The surface of Cytophagales beta-phosphoglucomutase covered by this nanobody was a largely hydrophobic patch of strands and an adjoining helix, bordered by the enzyme's amino terminus and by polar side chains. Every structure described here was predicted, and every verdict on binding was computed from those structures rather than measured.

The target sequence was: MKALILDLDGVITQTAKLHSQAWKKMFDVYLERKGRKEGITYQPLTIATDYRQLIDGIPRYDGVRNFLESRNIHLPEGDPDDEPGKETIAGLGNLKNLYFQEFIKQGMVDVYPDTINWLKQQRRQGLRTAVISASKNCEAILASVGLMELFDVRVDGVVSAKLNLKGKPAPDIFLEAARQLGVKPNEAAVFEDALAGVQAGKAGQFAIVVGIDRTGDAAALKQHGADLVIQNFPTE

The starting nanobody was: QVQLQESGGGLVQPGGSLRLSCAASGDISSASFVGWYRQSPGKQRELVATILSGGGTLHVYSVKGRFTISRENAKNAWYLQMNSLKPEDTGVYYCHANLGVDDHSWGQGTQVTVSS

Folding the sequences together gives this model.
Amino acid sequence: MKALILDLDGVITQTAKLHSQAWKKMFDVYLERKGRKEGITYQPLTIATDYRQLIDGIPRYDGVRNFLESRNIHLPEGDPDDEPGKETIAGLGNLKNLYFQEFIKQGMVDVYPDTINWLKQQRRQGLRTAVISASKNCEAILASVGLMELFDVRVDGVVSAKLNLKGKPAPDIFLEAARQLGVKPNEAAVFEDALAGVQAGKAGQFAIVVGIDRTGDAAALKQHGADLVIQNFPTE
Amino acid sequence: QVQLQESGGGLVQPGGSLRLSCAASGDISSASFVGWYRQSPGKQRELVATILSGGGTLHVYSVKGRFTISRENAKNAWYLQMNSLKPEDTGVYYCHANLGVDDHSWGQGTQVTVSS
Repeated sequence: MKALILDLDGVITQTAKLHSQAWKKMFDVYLERKGRKEGITYQPLTIATDYRQLIDGIPRYDGVRNFLESRNIHLPEGDPDDEPGKETIAGLGNLKNLYFQEFIKQGMVDVYPDTINWLKQQRRQGLRTAVISASKNCEAILASVGLMELFDVRVDGVVSAKLNLKGKPAPDIFLEAARQLGVKPNEAAVFEDALAGVQAGKAGQFAIVVGIDRTGDAAALKQHGADLVIQNFPTE
Repeated sequence: QVQLQESGGGLVQPGGSLRLSCAASGDISSASFVGWYRQSPGKQRELVATILSGGGTLHVYSVKGRFTISRENAKNAWYLQMNSLKPEDTGVYYCHANLGVDDHSWGQGTQVTVSS
């Protein structure tokens, strides 16, 4: 084992809930307005099912597309520069991002101290570390909590867009992290809390895929590719 | 090919303890990780504890605080100390070593039964 590759949200930072809240706020408002216009009652976003299965851990616009498809709603792709709230895949994604960035500004980002302490210990033992994220907000989140120097490599939504990487559950983001670390996948461990993330780690043929059970769904993490499921990193 | 042999299984009452040992026939110091899997009745084999080559240990939540994995490189051996055993810990326990791409070694398995 030469390297550790960790997802940001729900592994390093307590931001999975902030993401899910931003998604729910955006979609519930949109669906209520659209339903009133059309005379239809759309089911609101359910965090335990819709968010977990359709959105969690994947690129933002893919999450918008997946959720809308589940409600039989079809919108044009739009443009990344669309105004937040424009009725396009991009416009809705940009609105979710606006809500999430407001949570960061309000200082709502916390860390998992056990993860941080465990990582520092592994780094002292010579292991290299990478942070990966589907989000373009990874740098802002890490800066807000002073963790930028904990990682030798960052492969986030900004890097993924520049390199045209496929999002989770494709393994591309993890494979790119391994490449930038100068290690083979079988020399690295993957740490993920999202179903799409453990699928991506498994698809990449990493030495071990560790699922982090934040939601009480260890069976689903294992079924989707985790080799081992933990709730907390060791404190010693 | 490195061969692995488990020992230390058996029948124990709930709340009891067992220590599993894995002995390797060759040098496993270069292994990416070593670990213990278990196969509960009617279920698939699952990893329950591992030691990464950097010395970091990880345990599934259901055994955290009760099971402790350890490694002795000088003896090509690793161990699973199992305390506060519960009936749900019943199964066949296998030691495993990841030595590289397509180079995995497995023990034969040792039965652990937790029953009153």

At the outset, binder L58 in CDR2 lay against target W118, F191, V210, L228 and P234, while binder F33 in CDR1 met target A207 and I208. The binder's framework also took part, with L47 and V60 resting on target L228. Each step made replacements in the template, meaning the best design up to that point.

The first step changed L to F at position 52 in CDR2, which made the binder superior to the template in predicted binding. Like the leucine, the phenylalanine lay against target M1 and W118, while packing against M1 passed from binder S53 to S32. The contacts explained little, although the larger ring may have filled this hydrophobic site better. F52 was carried forward.

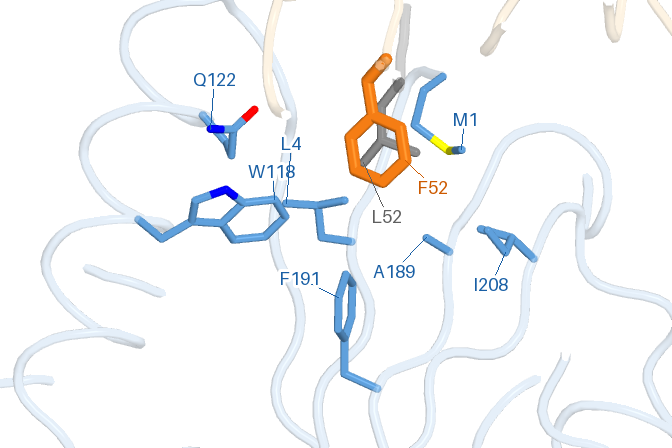
L to F at position 52 is shown near target M1, W118 and F191, with the old side chain gray, the new one orange and target residues blue. Here and below, any dashes link polar atoms that lie close in one sampled model; the text goes by what most predictions agree on, which may be fewer bonds.

After T to R at position 50 in CDR2, modelled binding moved sharply downward from the template. The threonine had only grazed target I208 and L228, and the variant could not be placed reliably. A long, charged side chain probably fitted poorly beside these hydrophobic residues, and T50 stayed.

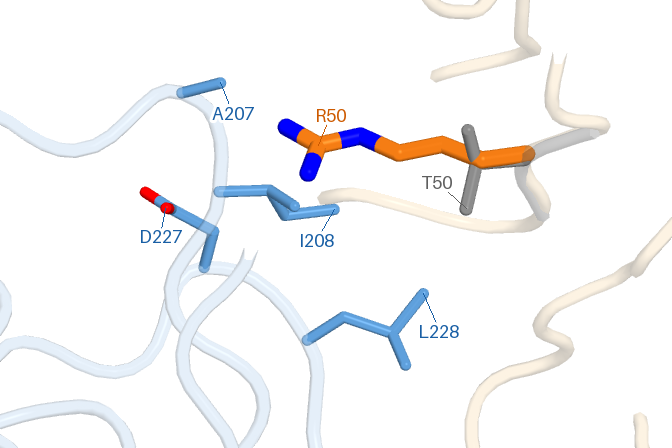
T to R at position 50 is shown in the template's pose, near target I208, D227 and L228.

The replacement of G with P at position 56 in CDR2 was predicted to be strongly affinity-reducing. The glycine had made only glancing contact with target Q122, yet proline left no dependable binding arrangement. The loop may have needed glycine's small size or backbone freedom, and the template was kept.

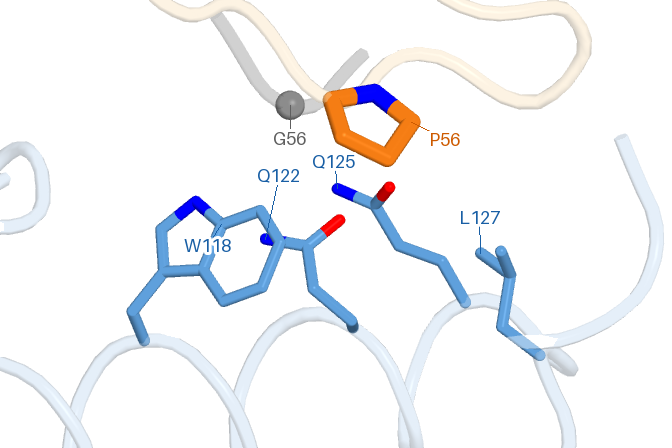
G to P at position 56 is shown with target W118, Q122, Q125 and L127.

The binder bearing F to A at position 33 and V to R at position 101 in CDR3 was expected to engage the target far less tightly than the template. F33 had covered target A207 and I208, and V101 had touched target N186, but the variant found no convincing pose. Either lost aromatic packing or the added positive charge could have been responsible, and both replacements were discarded.

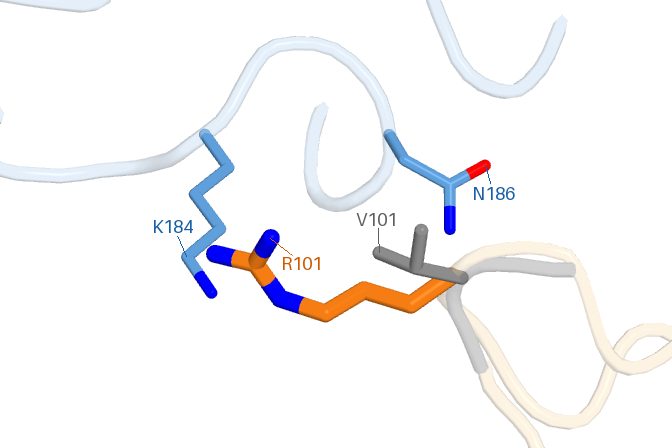
V to R at position 101 is shown in the template's pose, beside target K184 and N186.

Changing G to S at position 54 in CDR2 gave a binder computed to be superior to the template. Whereas glycine had scarcely reached target Q125, serine formed a hydrogen bond to target Q122 and leaned on L127. A small hydroxyl-bearing side chain apparently suited this partly polar rim, and S54 joined the template.

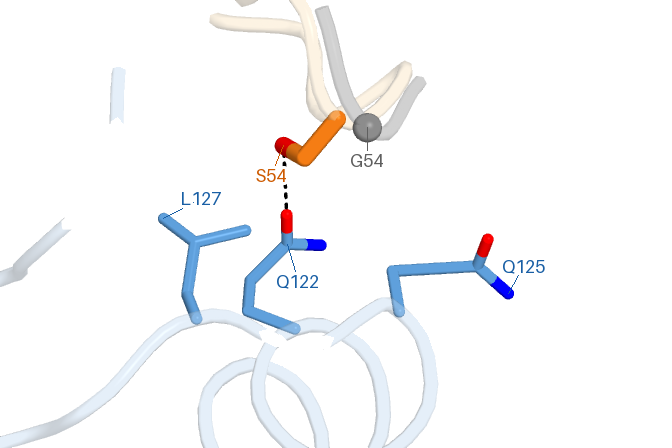
G to S at position 54 is shown with target Q122, Q125 and L127.

With S to L at position 32 in CDR1, predicted binding fell far below that of the template. The serine had rested on target M1, shared a backbone hydrogen bond with it, and bonded to the backbone of target N186. Leucine kept the M1 contacts and reached target E187 but gave up the N186 bond, while binder L58 lost target P234. Extra packing seemed a poor substitute for the polar link, and the replacement was dropped.

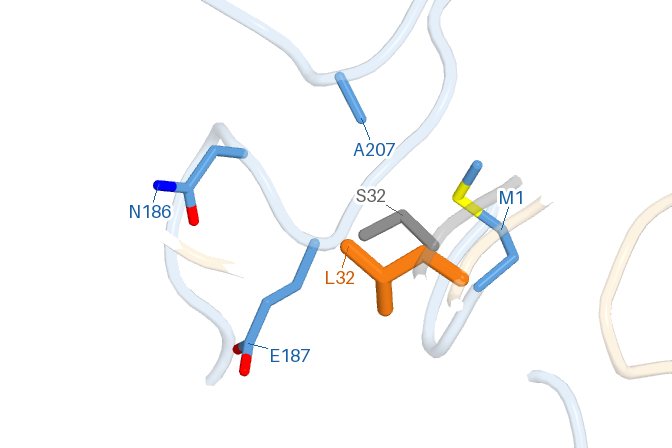
S to L at position 32 is shown with target M1, N186 and E187.

The next step, L to F at position 58, was computed to reduce affinity greatly. The leucine had sat amid the target's hydrophobic cluster around W118 and F191, whereas phenylalanine held no consistent contact. Binder S32 also lost its backbone bond to target M1, and binder F52 parted from W118. The ring was probably too bulky for the site, so L58 remained.

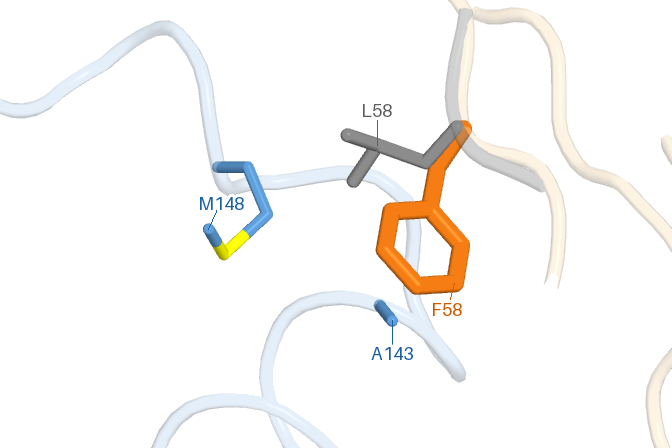
L to F at position 58 is shown near target A143 and M148, with the template overlaid on the variant's pose.

Carrying S to A at position 32, the binder was predicted to hold the target much less tightly than the template did. Alanine still touched target M1, but the hydrogen bonds to M1 and N186 were gone. Together with the leucine result, this suggested that hydrogen bonding mattered more here than size. The template was unchanged.

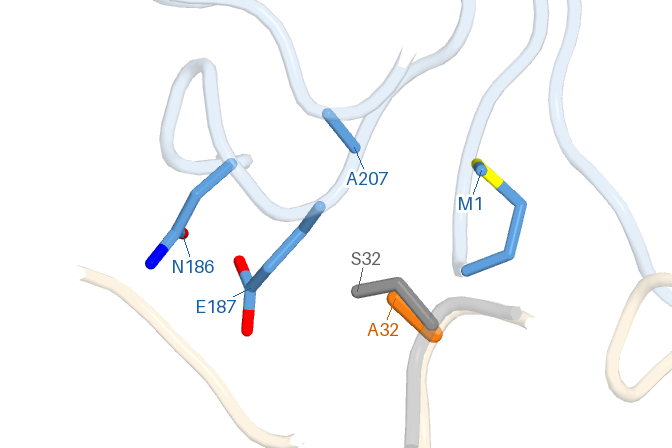
S to A at position 32 is shown with target M1, N186 and A207.

In modelled binding, L to V at position 58 left the binder far inferior to the template. The nanobody adopted another pose, with valine against target K17 instead of the hydrophobic cluster. Since both a larger and a smaller hydrophobic residue had fared badly, leucine's particular shape appeared to matter, and it was retained.

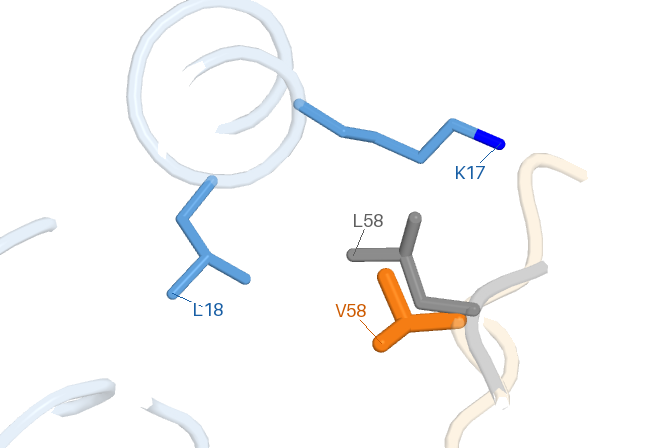
L to V at position 58 is shown near target K17 and L18, with the template overlaid on the variant's pose.

After G to I at position 56, computed binding dropped steeply relative to the template. Glycine's faint contact with target Q122 gave way to a different docking arrangement, in which isoleucine met target K17 and Q21. As with proline, a larger and more constrained residue may have distorted the loop. G56 was kept.

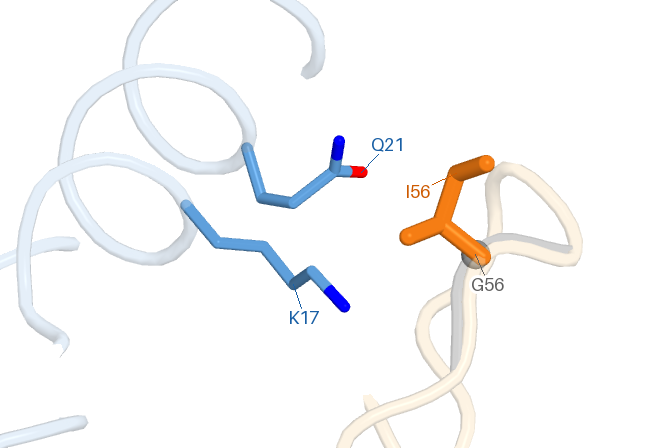
G to I at position 56 is shown near target K17 and Q21, with the template overlaid on the variant's pose.

Pairing S to G at position 54 with V to K at position 101 was predicted to be severely affinity-reducing. In the template, S54 had engaged target Q122 and L127, and V101 had met target N186, but no trustworthy complex emerged for the variant. Reversing the earlier serine gain presumably cost something, and lysine may also have been repelled by target K184. Neither replacement was adopted.

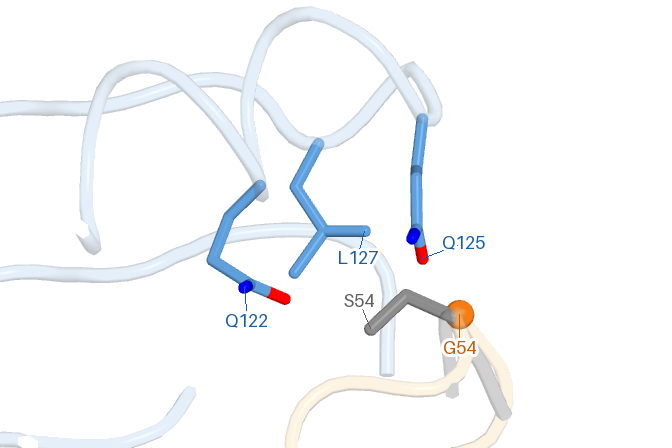
S to G at position 54 is shown with target Q122, Q125 and L127.

The binder with S to L at position 32 and S to R at position 54 was modelled as binding far more loosely than the template. Leucine again lacked the bond to target N186. Arginine exchanged the bond to target Q122 for one to the backbone of Q125 and lay along Q125, G126 and L127, while binder F52 lost a contact with target I208. Because L32 had been damaging alone, arginine's share was unclear. The template stood.

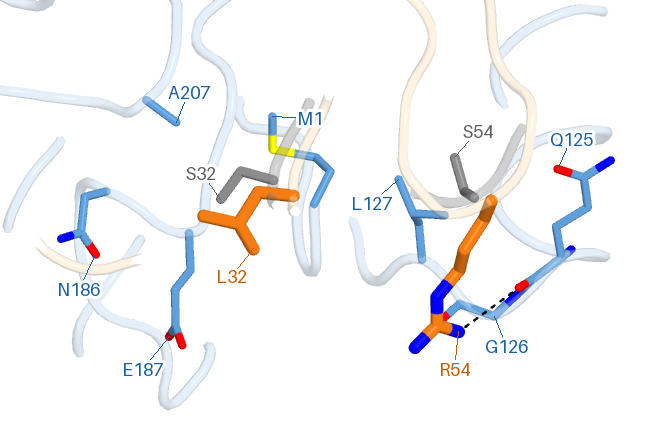
S to L at position 32 and S to R at position 54 are shown with target M1, Q125, L127 and N186.

Combining S to A at position 32 with S to R at position 54 made the binder markedly inferior to the template in expected binding. The pose shifted, both positions lost their hydrogen bonds and kept no stable contact, and binder F52 separated from target W118. Alanine had already been costly alone, so arginine again could not be judged separately. The pair was set aside.

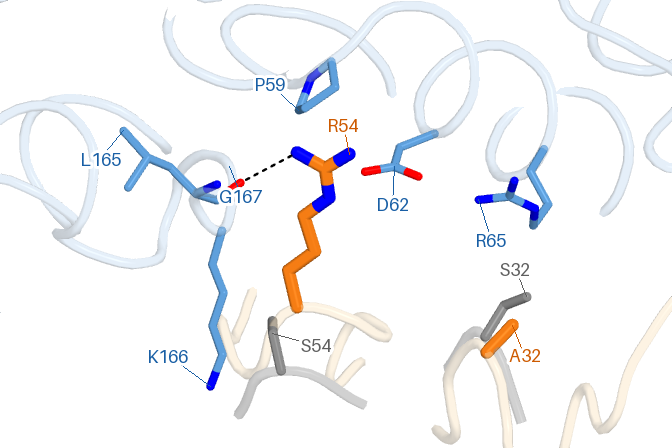
S to A at position 32 and S to R at position 54 are shown near target D62, R65 and K166, with the template overlaid on the variant's pose.

Following F to V at position 52 and S to T at position 53, predicted binding declined greatly from the template. By this stage F52 lay among target M1, L4, W118, A189, F191 and I208, and S53 bonded to the backbone of M1. The variant had no well-defined placement. Valine may have underfilled the site, or threonine may have crowded the target's terminus, and neither was kept.

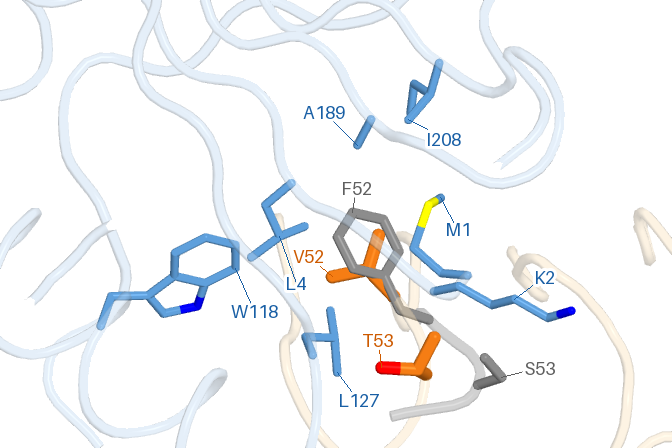
F to V at position 52 and S to T at position 53 are shown with target M1, L4, W118 and I208.

Together, S to N at position 32 and V to E at position 101 were computed to be affinity-enhancing. Asparagine, like serine, hydrogen-bonded to the backbone of target M1 and N186. Glutamate traded valine's contact with N186 for a salt bridge to target K184, although it also came near the negative charge of target E187. Binder L58 and Y61 gained contact with target I230, and L58 lost P234. Retained hydrogen bonds and the new charge pair plausibly helped, but neither replacement could be credited alone. Both were carried forward.

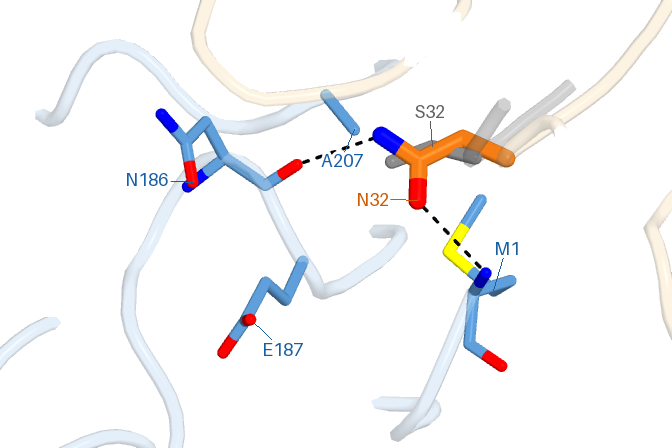
S to N at position 32 is shown with target M1, N186, E187 and A207.

The best design overall thus carried N32, F52, S54 and E101. Its interface was modelled with confidence, and its predicted binding was far better than that of the starting nanobody.

Its sequence was: QVQLQESGGGLVQPGGSLRLSCAASGDISSANFVGWYRQSPGKQRELVATIFSSGGTLHVYSVKGRFTISRENAKNAWYLQMNSLKPEDTGVYYCHANLGEDDHSWGQGTQVTVSS

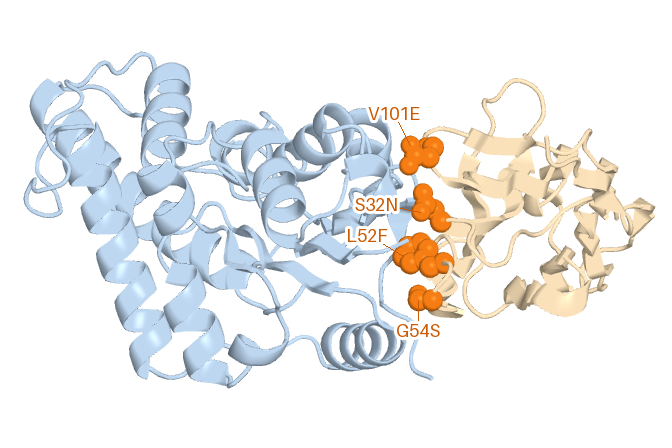
The final complex is shown with the target pale blue, the binder pale orange and the side chains that differ from the start as orange spheres.

Taken together, the predictions favored a binder with a closely fitted hydrophobic center: an aromatic ring at position 52 and leucine at 58, both against target W118 and F191. Binder F33, L47, V60 and Y61 extended this surface, though none was tested alone. At the rim, they favored compact hydrogen-bonding residues, with serine or asparagine at 32 facing the backbone of target M1 and N186, serine at 53 beside M1, and serine at 54 reaching target Q122. Glutamate at 101, opposite target K184, belonged to a favored pair, whereas lysine and arginine there appeared only in disfavored pairs. The predictions argued against nonpolar residues at 32, arginine at 50, proline or isoleucine in place of glycine at 56, and either enlarging or shortening the leucine at 58.